Interviewer: What surface of the target does the binder cover?

Designer: The target is the mitochondrial 10 kDa heat shock protein of amniotes. Two binder helices lie across a loop near its N-terminus and a set of strands near its C-terminus, where hydrophobic side chains mix with charged ones and exposed backbone. Every structure and binding effect we discuss is calculated, and none is measured.

Interviewer: The target sequence is MAGQAFRKFLPLFDRVLVERSAAETVTKGGIMLPEKSQGKVLQAKVVAVGSGSKGKGGEIQPVSVKVGDKVLLPEYGGTKVVLDDKDYFLFRDGDILGKYVD

The binder starts as SRRRERERLFEIYDRAMDQAKREYESYIEAFERELARLDAEAAAAGGSPGALAENRRRYEEASRRFLERLERMQEYYERFFERLAELLAAL

The two are predicted to dock like this:
């Protein structure tokens, strides 16, 4: 039901709401990773999208991703939104580095 | 004329979209300012477990207020644009 809870974000214009993937704290062999060696998780799942922004010709330019897409985020940026004790982040569509296609 | 009236309705639409975007940007800027203030207050409190828990609770309250503002904005503009679409269809 997370997607239904975030339908209230629909007027996001050119912004996208994402949920970052969990960070790994243990190696495949069971060894605890030190905090210094844990990279910031830059993979995320799109949970809500805006309708886009007005282009130079007056047309709405839709965002490049859709709900459910896996994306790669920049290390810096995004605005944290906390809902039901979970962290989500708002990013401009143009600031998302890419999306994963299987 | 029908052409002139259609042009007027598109001008109204364009102005409303510009206003909606400005309101949205204002809401997100205010939200970001509130979050920055909450972070500064938590840092000044020294980062005790109690201070961190209070900071997180306040983050969620701010986030919910922000989302409620967006929801109210969505409801208003959806009705406004639906009415414009009806007027355009009647031309």
């Amino acid at each position: 039901m997370a997607g239904q809870a975030f339908r209230k974000f629909l007027p996001l214009f050119d912004r996208v709401l994402v949920e970052r993937s969990a960070a790994e704290t243990v190696t495949k062999g069971g060894i605890m990773l030190p905090e210094k060696s844990q990279g910031k998780v830059l993979q995320a799942k799109v949970v809500a999208v805006g309708s886009g922004s007005k282009g130079k010709g007056g047309e709405i330019q839709p965002v490049s991703v859709k709900v459910g897409d896996k994306v790669l985020l920049p290390e810096y940026g995004g605005t944290k939104v906390v809902l039901d004790d979970k962290d989500y982040f708002l990013f401009r569509d143009g600031d998302i580095l890419g999306k994963y296609v299987d | 004329s029908r052409r002139r009236e259609r042009e007027r309705l598109f001008e109204i639409y364009d102005r409303a979209m510009d206003q909606a975007k400005r309101e949205y940007e204002s809401y997100i800027e205010a939200f970001e300012r509130e979050l920055a203030r909450l972070d500064a207050e938590a840092a000044a409190a020294g980062g005790s477990p109690g201070a961190l828990a209070e900071n997180r609770r306040r983050y969620e309250e701010a986030s919910r207020r922000f989302l409620e503002r967006l929801e109210r904005m969505q409801e208003y503009y959806e009705r406004f644009f639906e009415r414009l679409a009806e007027l355009l269809a009647a031309l």

Each trial is compared with the parent sequence, the best design up to that point. What happens with the binder substitutions M17Y and L67V?

Designer: M17, on the first helix, only grazes target F13, and L67, on the second, rests against target L83. Computed binding goes up, and both are kept. Y17 spreads over the target's F13, S53, K54 and I60 and hydrogen-bonds to the K54 backbone, while V67 meets target F9. The ring probably fills underused space, though the two effects can't be separated.

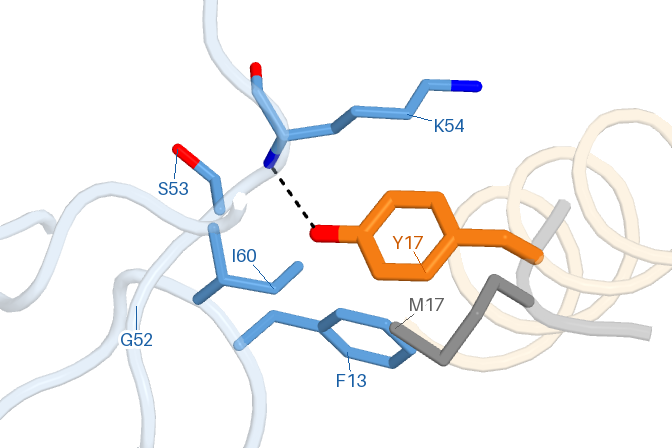
M17Y beside target F13, S53, K54 and I60, with the old side chain gray, the new one orange and target residues blue. Dashes in these pictures mark polar contacts in a single prediction; a bond that most other predictions lack is treated as absent in the text.

Interviewer: And Y59Q with Q74R?

Designer: On the second helix, Y59 lies against target K80 and V82, and Q74 against target L12. The pair is predicted to boost binding and joins the parent sequence. Q59 hydrogen-bonds to K80, and R74 reaches target L10 as well as L12. A polar partner for the lysine or a longer reach along the loop could account for it.

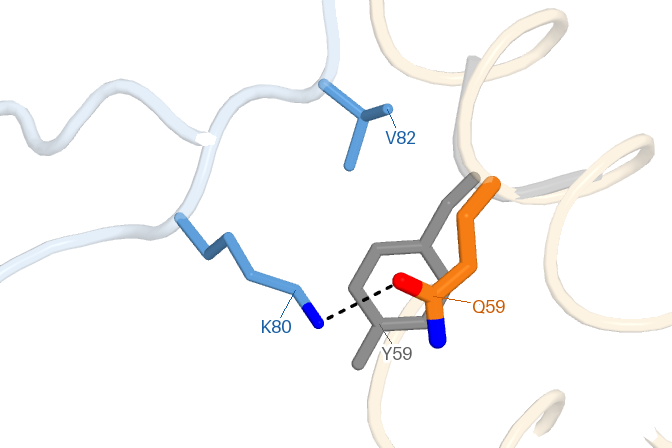
Y59Q with target K80 and V82.

Interviewer: What about Y17F and F31Y?

Designer: Y17 has its ring contacts and its bond to the target's K54 backbone, and F31 touches target T79. The trial is predicted to be neutral, so the parent sequence stands. F17 keeps the packing without the bond, while Y31 gains a bond to the target's K80 backbone. Either the hydroxyls matter little or the changes cancel.

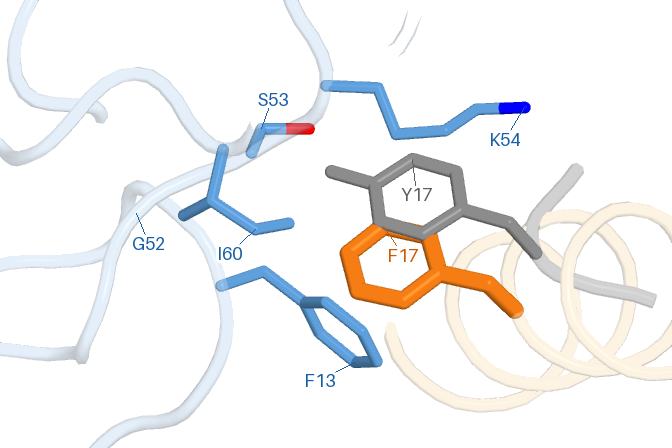
Y17F among target F13, S53, K54 and I60.

Interviewer: How do E60Q and R74T fare?

Designer: E60 sits against target V82 and L83 and hydrogen-bonds to the backbone of D84 and D85, despite their matching charge. R74 covers target L10 and L12. Computed binding goes down, and both are dropped. Q60 loses L83 and the D84 bond, and T74 hardly reaches L12. Those losses seem to outweigh any relief from repulsion.

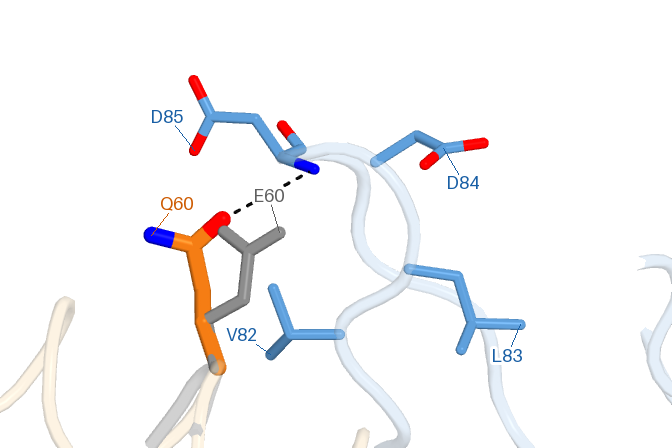
E60Q beside target V82, L83, D84 and D85.

Interviewer: Suppose the substitutions are E71Q and R74K.

Designer: E71 touches target F9 and bonds to the L10 backbone, close to where R74 lies. This is expected to hurt, and neither is kept. K74 preserves arginine's contacts, but Q71 only skims the loop, making its lost hold the likelier cause.

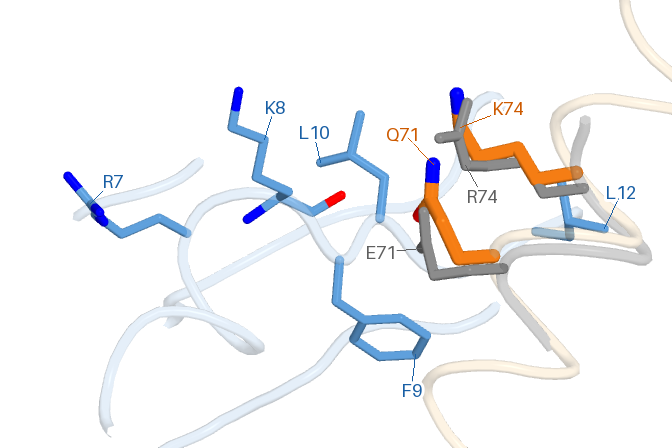
R74K and E71Q near target K8, F9, L10 and L12.

Interviewer: What do K21E and E60N do?

Designer: K21 leans on target F13, and E60 holds the target's V82 to D85 stretch. They are predicted to diminish binding and are discarded. E21 still touches F13. N60 bonds to D85 but gives up V82, L83 and D84, perhaps because it is too short. The charge reversal at binder position 21 may also contribute.

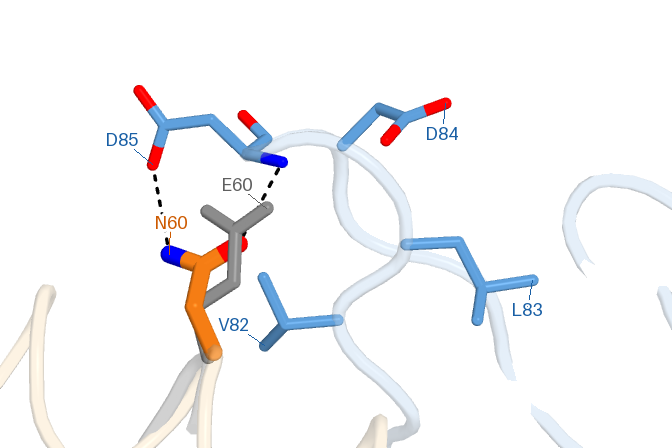
E60N with target V82 through D85.

Interviewer: And E25F with E60T?

Designer: E25 forms salt bridges with target R15 and R92, while E60 has its backbone bonds. Computed binding goes down sharply, leaving the parent sequence in place. F25 merely lies against R15, and T60 retains only target V82. Removing polar anchors from both helices probably explains the size of the drop.

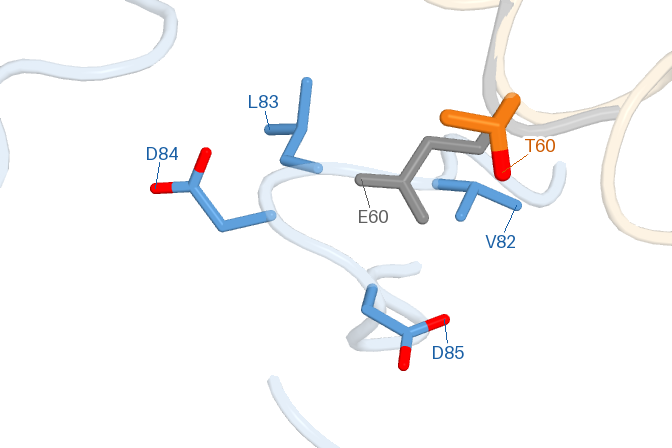
E60T near target V82 through D85.

Interviewer: What about F10R and D14W, early in the first helix?

Designer: Binder F10 has no lasting contact with the target, and binder D14 pairs with target K54. Computed binding stays about level, so neither is adopted. R10 also stays clear, while W14 lies against target K54, G58 and I60. The added packing may just replace the salt bridge.

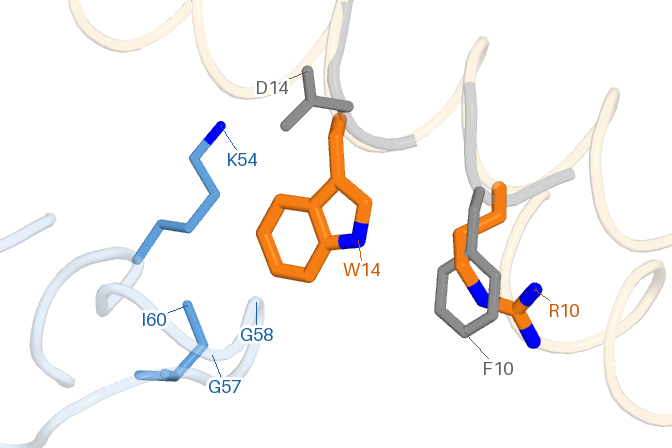
D14W and F10R, with target K54, G58 and I60.

Interviewer: How about R56Y and E71S?

Designer: R56 touches target V82, forms salt bridges with D85 and D87, and bonds to the D85 backbone. E71 meets target F9 and L10. The pair is predicted to be deleterious and is set aside. Y56 hydrogen-bonds to D87 but cannot offer those acids a positive charge, and S71 loses the L10 bond. Either loss could be responsible.

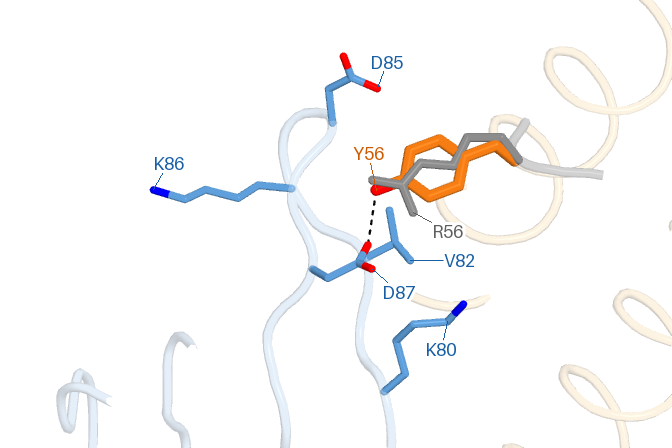
R56Y among target K80, V82, D85 and D87.

Interviewer: What follows from Y24F and S63K?

Designer: Y24 nestles against target L12, F13 and R15 and bonds to the L12 backbone. S63 fits against target V81 and V82 and bonds to the V82 backbone. The substitutions are expected to hurt badly and are rejected. The binder can't be placed reliably, so its new contacts are unknown. Both hydroxyls are gone, and lysine may be too large for the serine's space.

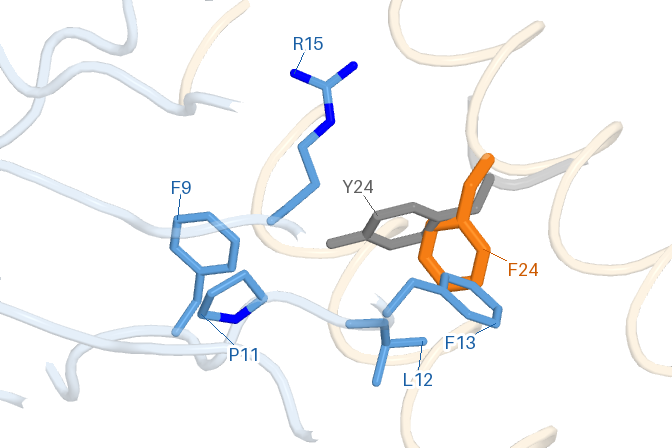
Y24F laid onto the parent sequence's pose, beside target L12, F13 and R15.

Interviewer: And Y13K with L70V?

Designer: Binder Y13 only brushes target K54, G58 and I60, and L70 touches target F9. The pair is predicted to be beneficial, and both enter the parent sequence. K13 makes no consistent contact, while V70 meets F9 and L12. Binder F66 also gains F9, although E71 loses it. The smaller valine may let the helix settle against the loop, but its effect isn't isolated.

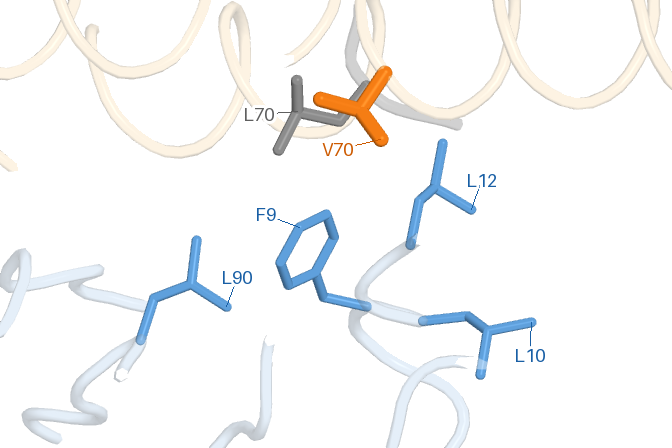
L70V with target F9, L10, L12 and L90.

Interviewer: What do you get from E60H and S63V?

Designer: E60 and S63 both bond to the target's backbone between V82 and D85. Computed binding goes down steeply, and neither is retained. No trustworthy arrangement of the complex emerges. Valine cannot make serine's side-chain bond, and histidine may not reproduce glutamate's, so the helix plausibly loses its footing.

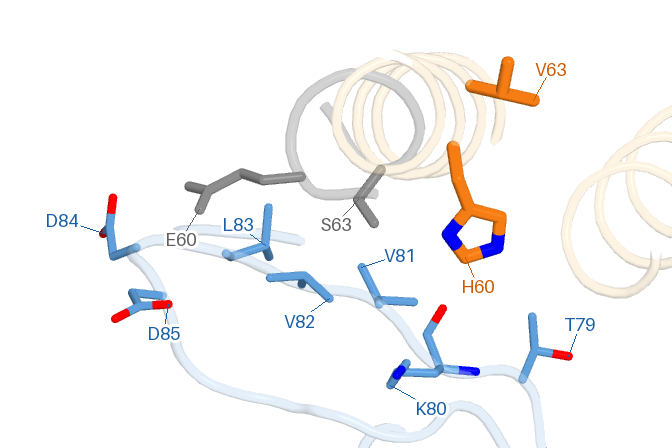
E60H and S63V laid onto the parent sequence's pose, along target V81 through D85.

Interviewer: What about E32Q and R74H?

Designer: E32 touches and hydrogen-bonds to target T79, and R74 now contacts only target L12. The predicted effect is neutral, and the parent sequence is unchanged. Q32 and H74 keep those same contacts, suggesting that neither position depends on a charge.

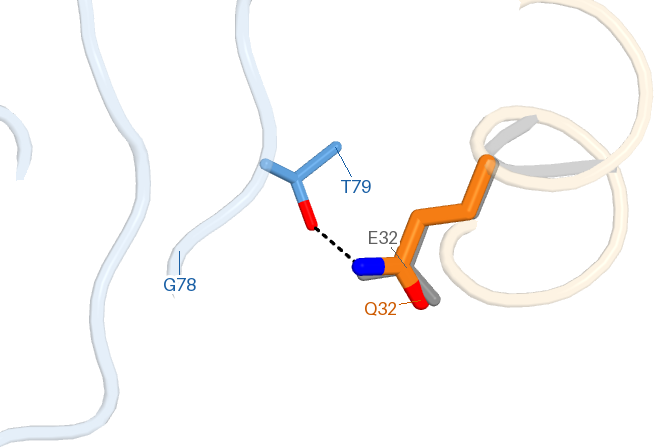
E32Q beside target G78 and T79.

Interviewer: And if it's E32L with E60Y?

Designer: E32 has that bond to target T79, and E60 its bonds to the D84 and D85 backbone. The pair is predicted to diminish binding, so it is dropped. L32 scarcely reaches T79, Y60 keeps only target V82, and binder R64 loses its salt bridge to D84. Hydrophobic bulk seems a poor replacement for these hydrogen bonds.

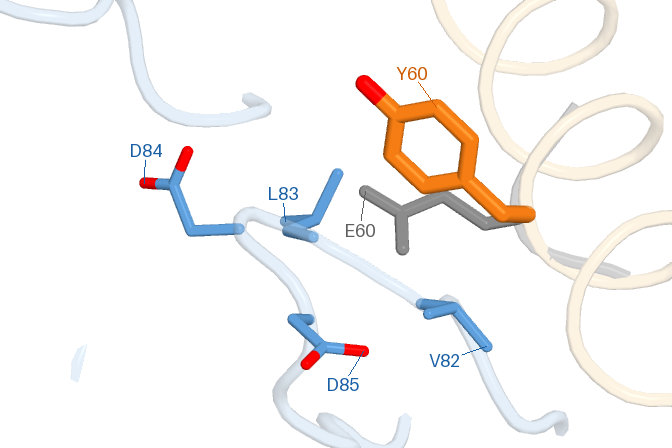
E60Y with target V82 through D85.

Interviewer: How do K21R and F31H compare?

Designer: K21 rests on target F13, and F31 on target T79 and V81. Computed binding is about the same, and neither is carried forward. R21 adds a salt bridge to target D14 but approaches the positive R92. H31 exchanges its packing for a bond to the target's K80 backbone. Gains and losses appear to balance.

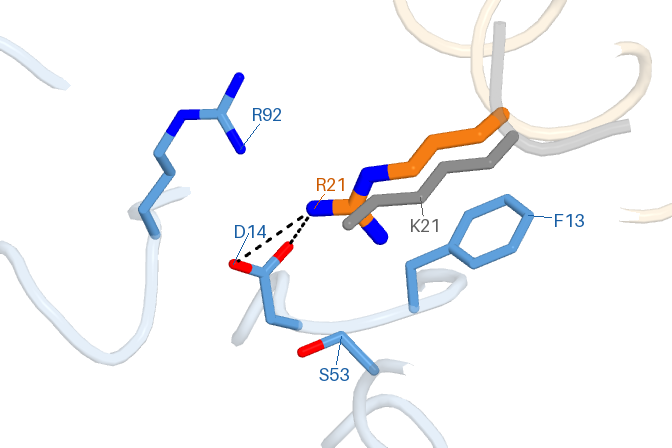
K21R near target F13, D14 and R92.

Interviewer: What happens with I28E and V70F?

Designer: I28 lies against target R15 and L90, and V70 against target F9 and L12. They are predicted to be strongly deleterious and are discarded. E28 pairs with R15 but leaves L90, while binder E25 loses its own bridge to R15. F70 loses F9, and binder Y24 its backbone bond. Charge beside L90 or excess bulk at the loop may disturb neighboring contacts.

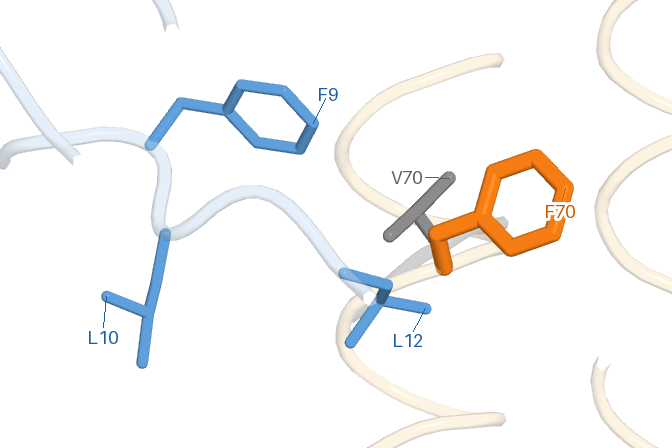
V70F beside target F9, L10 and L12.

Interviewer: And I28W with E60K?

Designer: I28 covers target R15 and L90, and E60 sits beside the acidic target residues D84 and D85. Computed binding goes down by a wide margin, and the parent sequence stays. W28 adds target T79 and K60 forms a salt bridge with D85, which both look attractive. However, the backbone bonds from position 60 vanish, as does binder R64's bridge to D84. Those may matter more than matching charges, though tryptophan could also crowd the interface.

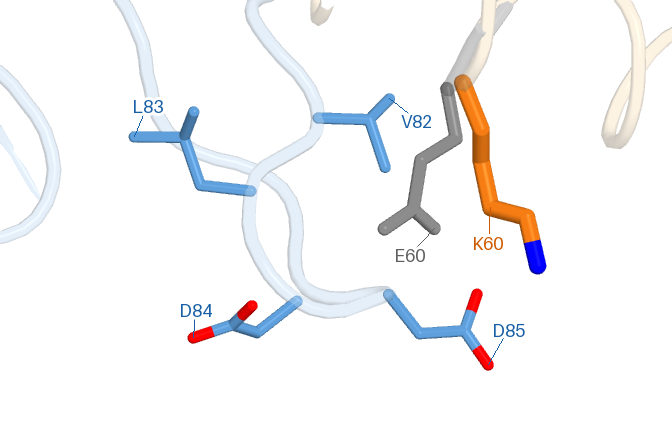
E60K near target V82 through D85.

Interviewer: What about E32P and S63A?

Designer: E32 bonds to target T79, and S63 to the target's V82 backbone. This is expected to hurt a great deal, and both are rejected. Both bonds disappear, along with binder Q59's bond to target K80. Proline may distort the first helix, and A63 barely reaches V82, which suggests that smallness alone cannot replace serine.

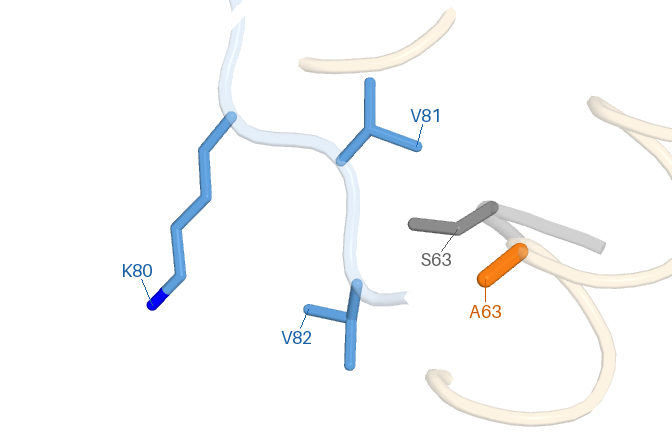
S63A with target K80, V81 and V82.

Interviewer: And E60Q with F66Y?

Designer: E60 holds target V82 through D85, and F66 lies against target F9 and L90. The pair is predicted to diminish binding and isn't kept. Y66 preserves its contacts, while Q60 again loses L83 and the D84 backbone bond. That points toward position 60, although a cost from the added hydroxyl remains possible.

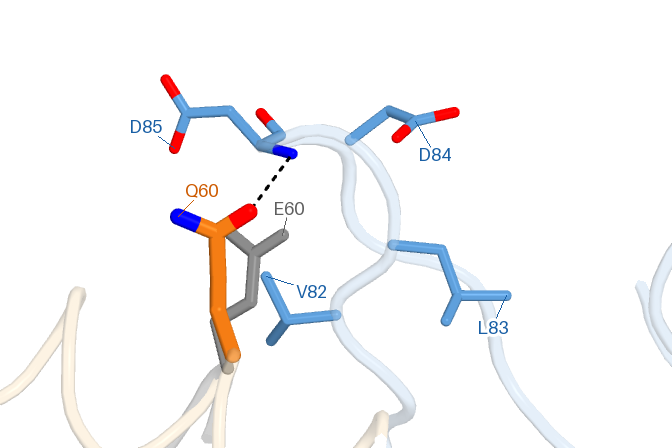
E60Q alongside target V82 through D85.

Interviewer: Which design comes out best overall?

Designer: The one carrying Y13K, M17Y, Y59Q, L67V, L70V and Q74R. Its computed binding is far above the start's, and its interface is predicted with confidence.

Its sequence is SRRRERERLFEIKDRAYDQAKREYESYIEAFERELARLDAEAAAAGGSPGALAENRRRQEEASRRFVERVERMREYYERFFERLAELLAAL

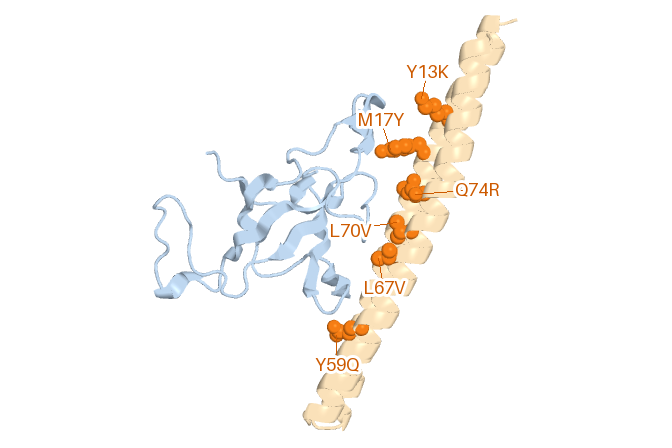
The final complex, with the target pale blue, the binder pale orange and the side chains that differ from the start as orange spheres.

Interviewer: So what does this target want from a binder?

Designer: The predictions favor side chains that hydrogen-bond to its exposed backbone: binder S63 at target V82, E60 at target D84 and D85, and Y24 at target L12. Every trial replacing one of these lowers computed binding, though always with a second substitution present.

For packing, they favor an aromatic ring at binder position 17, against target F13, K54 and I60, and moderately sized hydrophobic residues at binder positions 28, 67 and 70, which, with binder F66, cover target F9, L12, L83 and L90. Around those, binder E25 pairs with target R15 and R92, binder R56 with target D85 and D87, and binder R64 with target D84. Polar side chains at binder positions 32 and 59 suit target T79 and K80.

They argue against bulky rings at binder positions 28 and 70, charge at 28, proline in the first helix, and giving up a backbone hydrogen bond just to make the charges look better matched.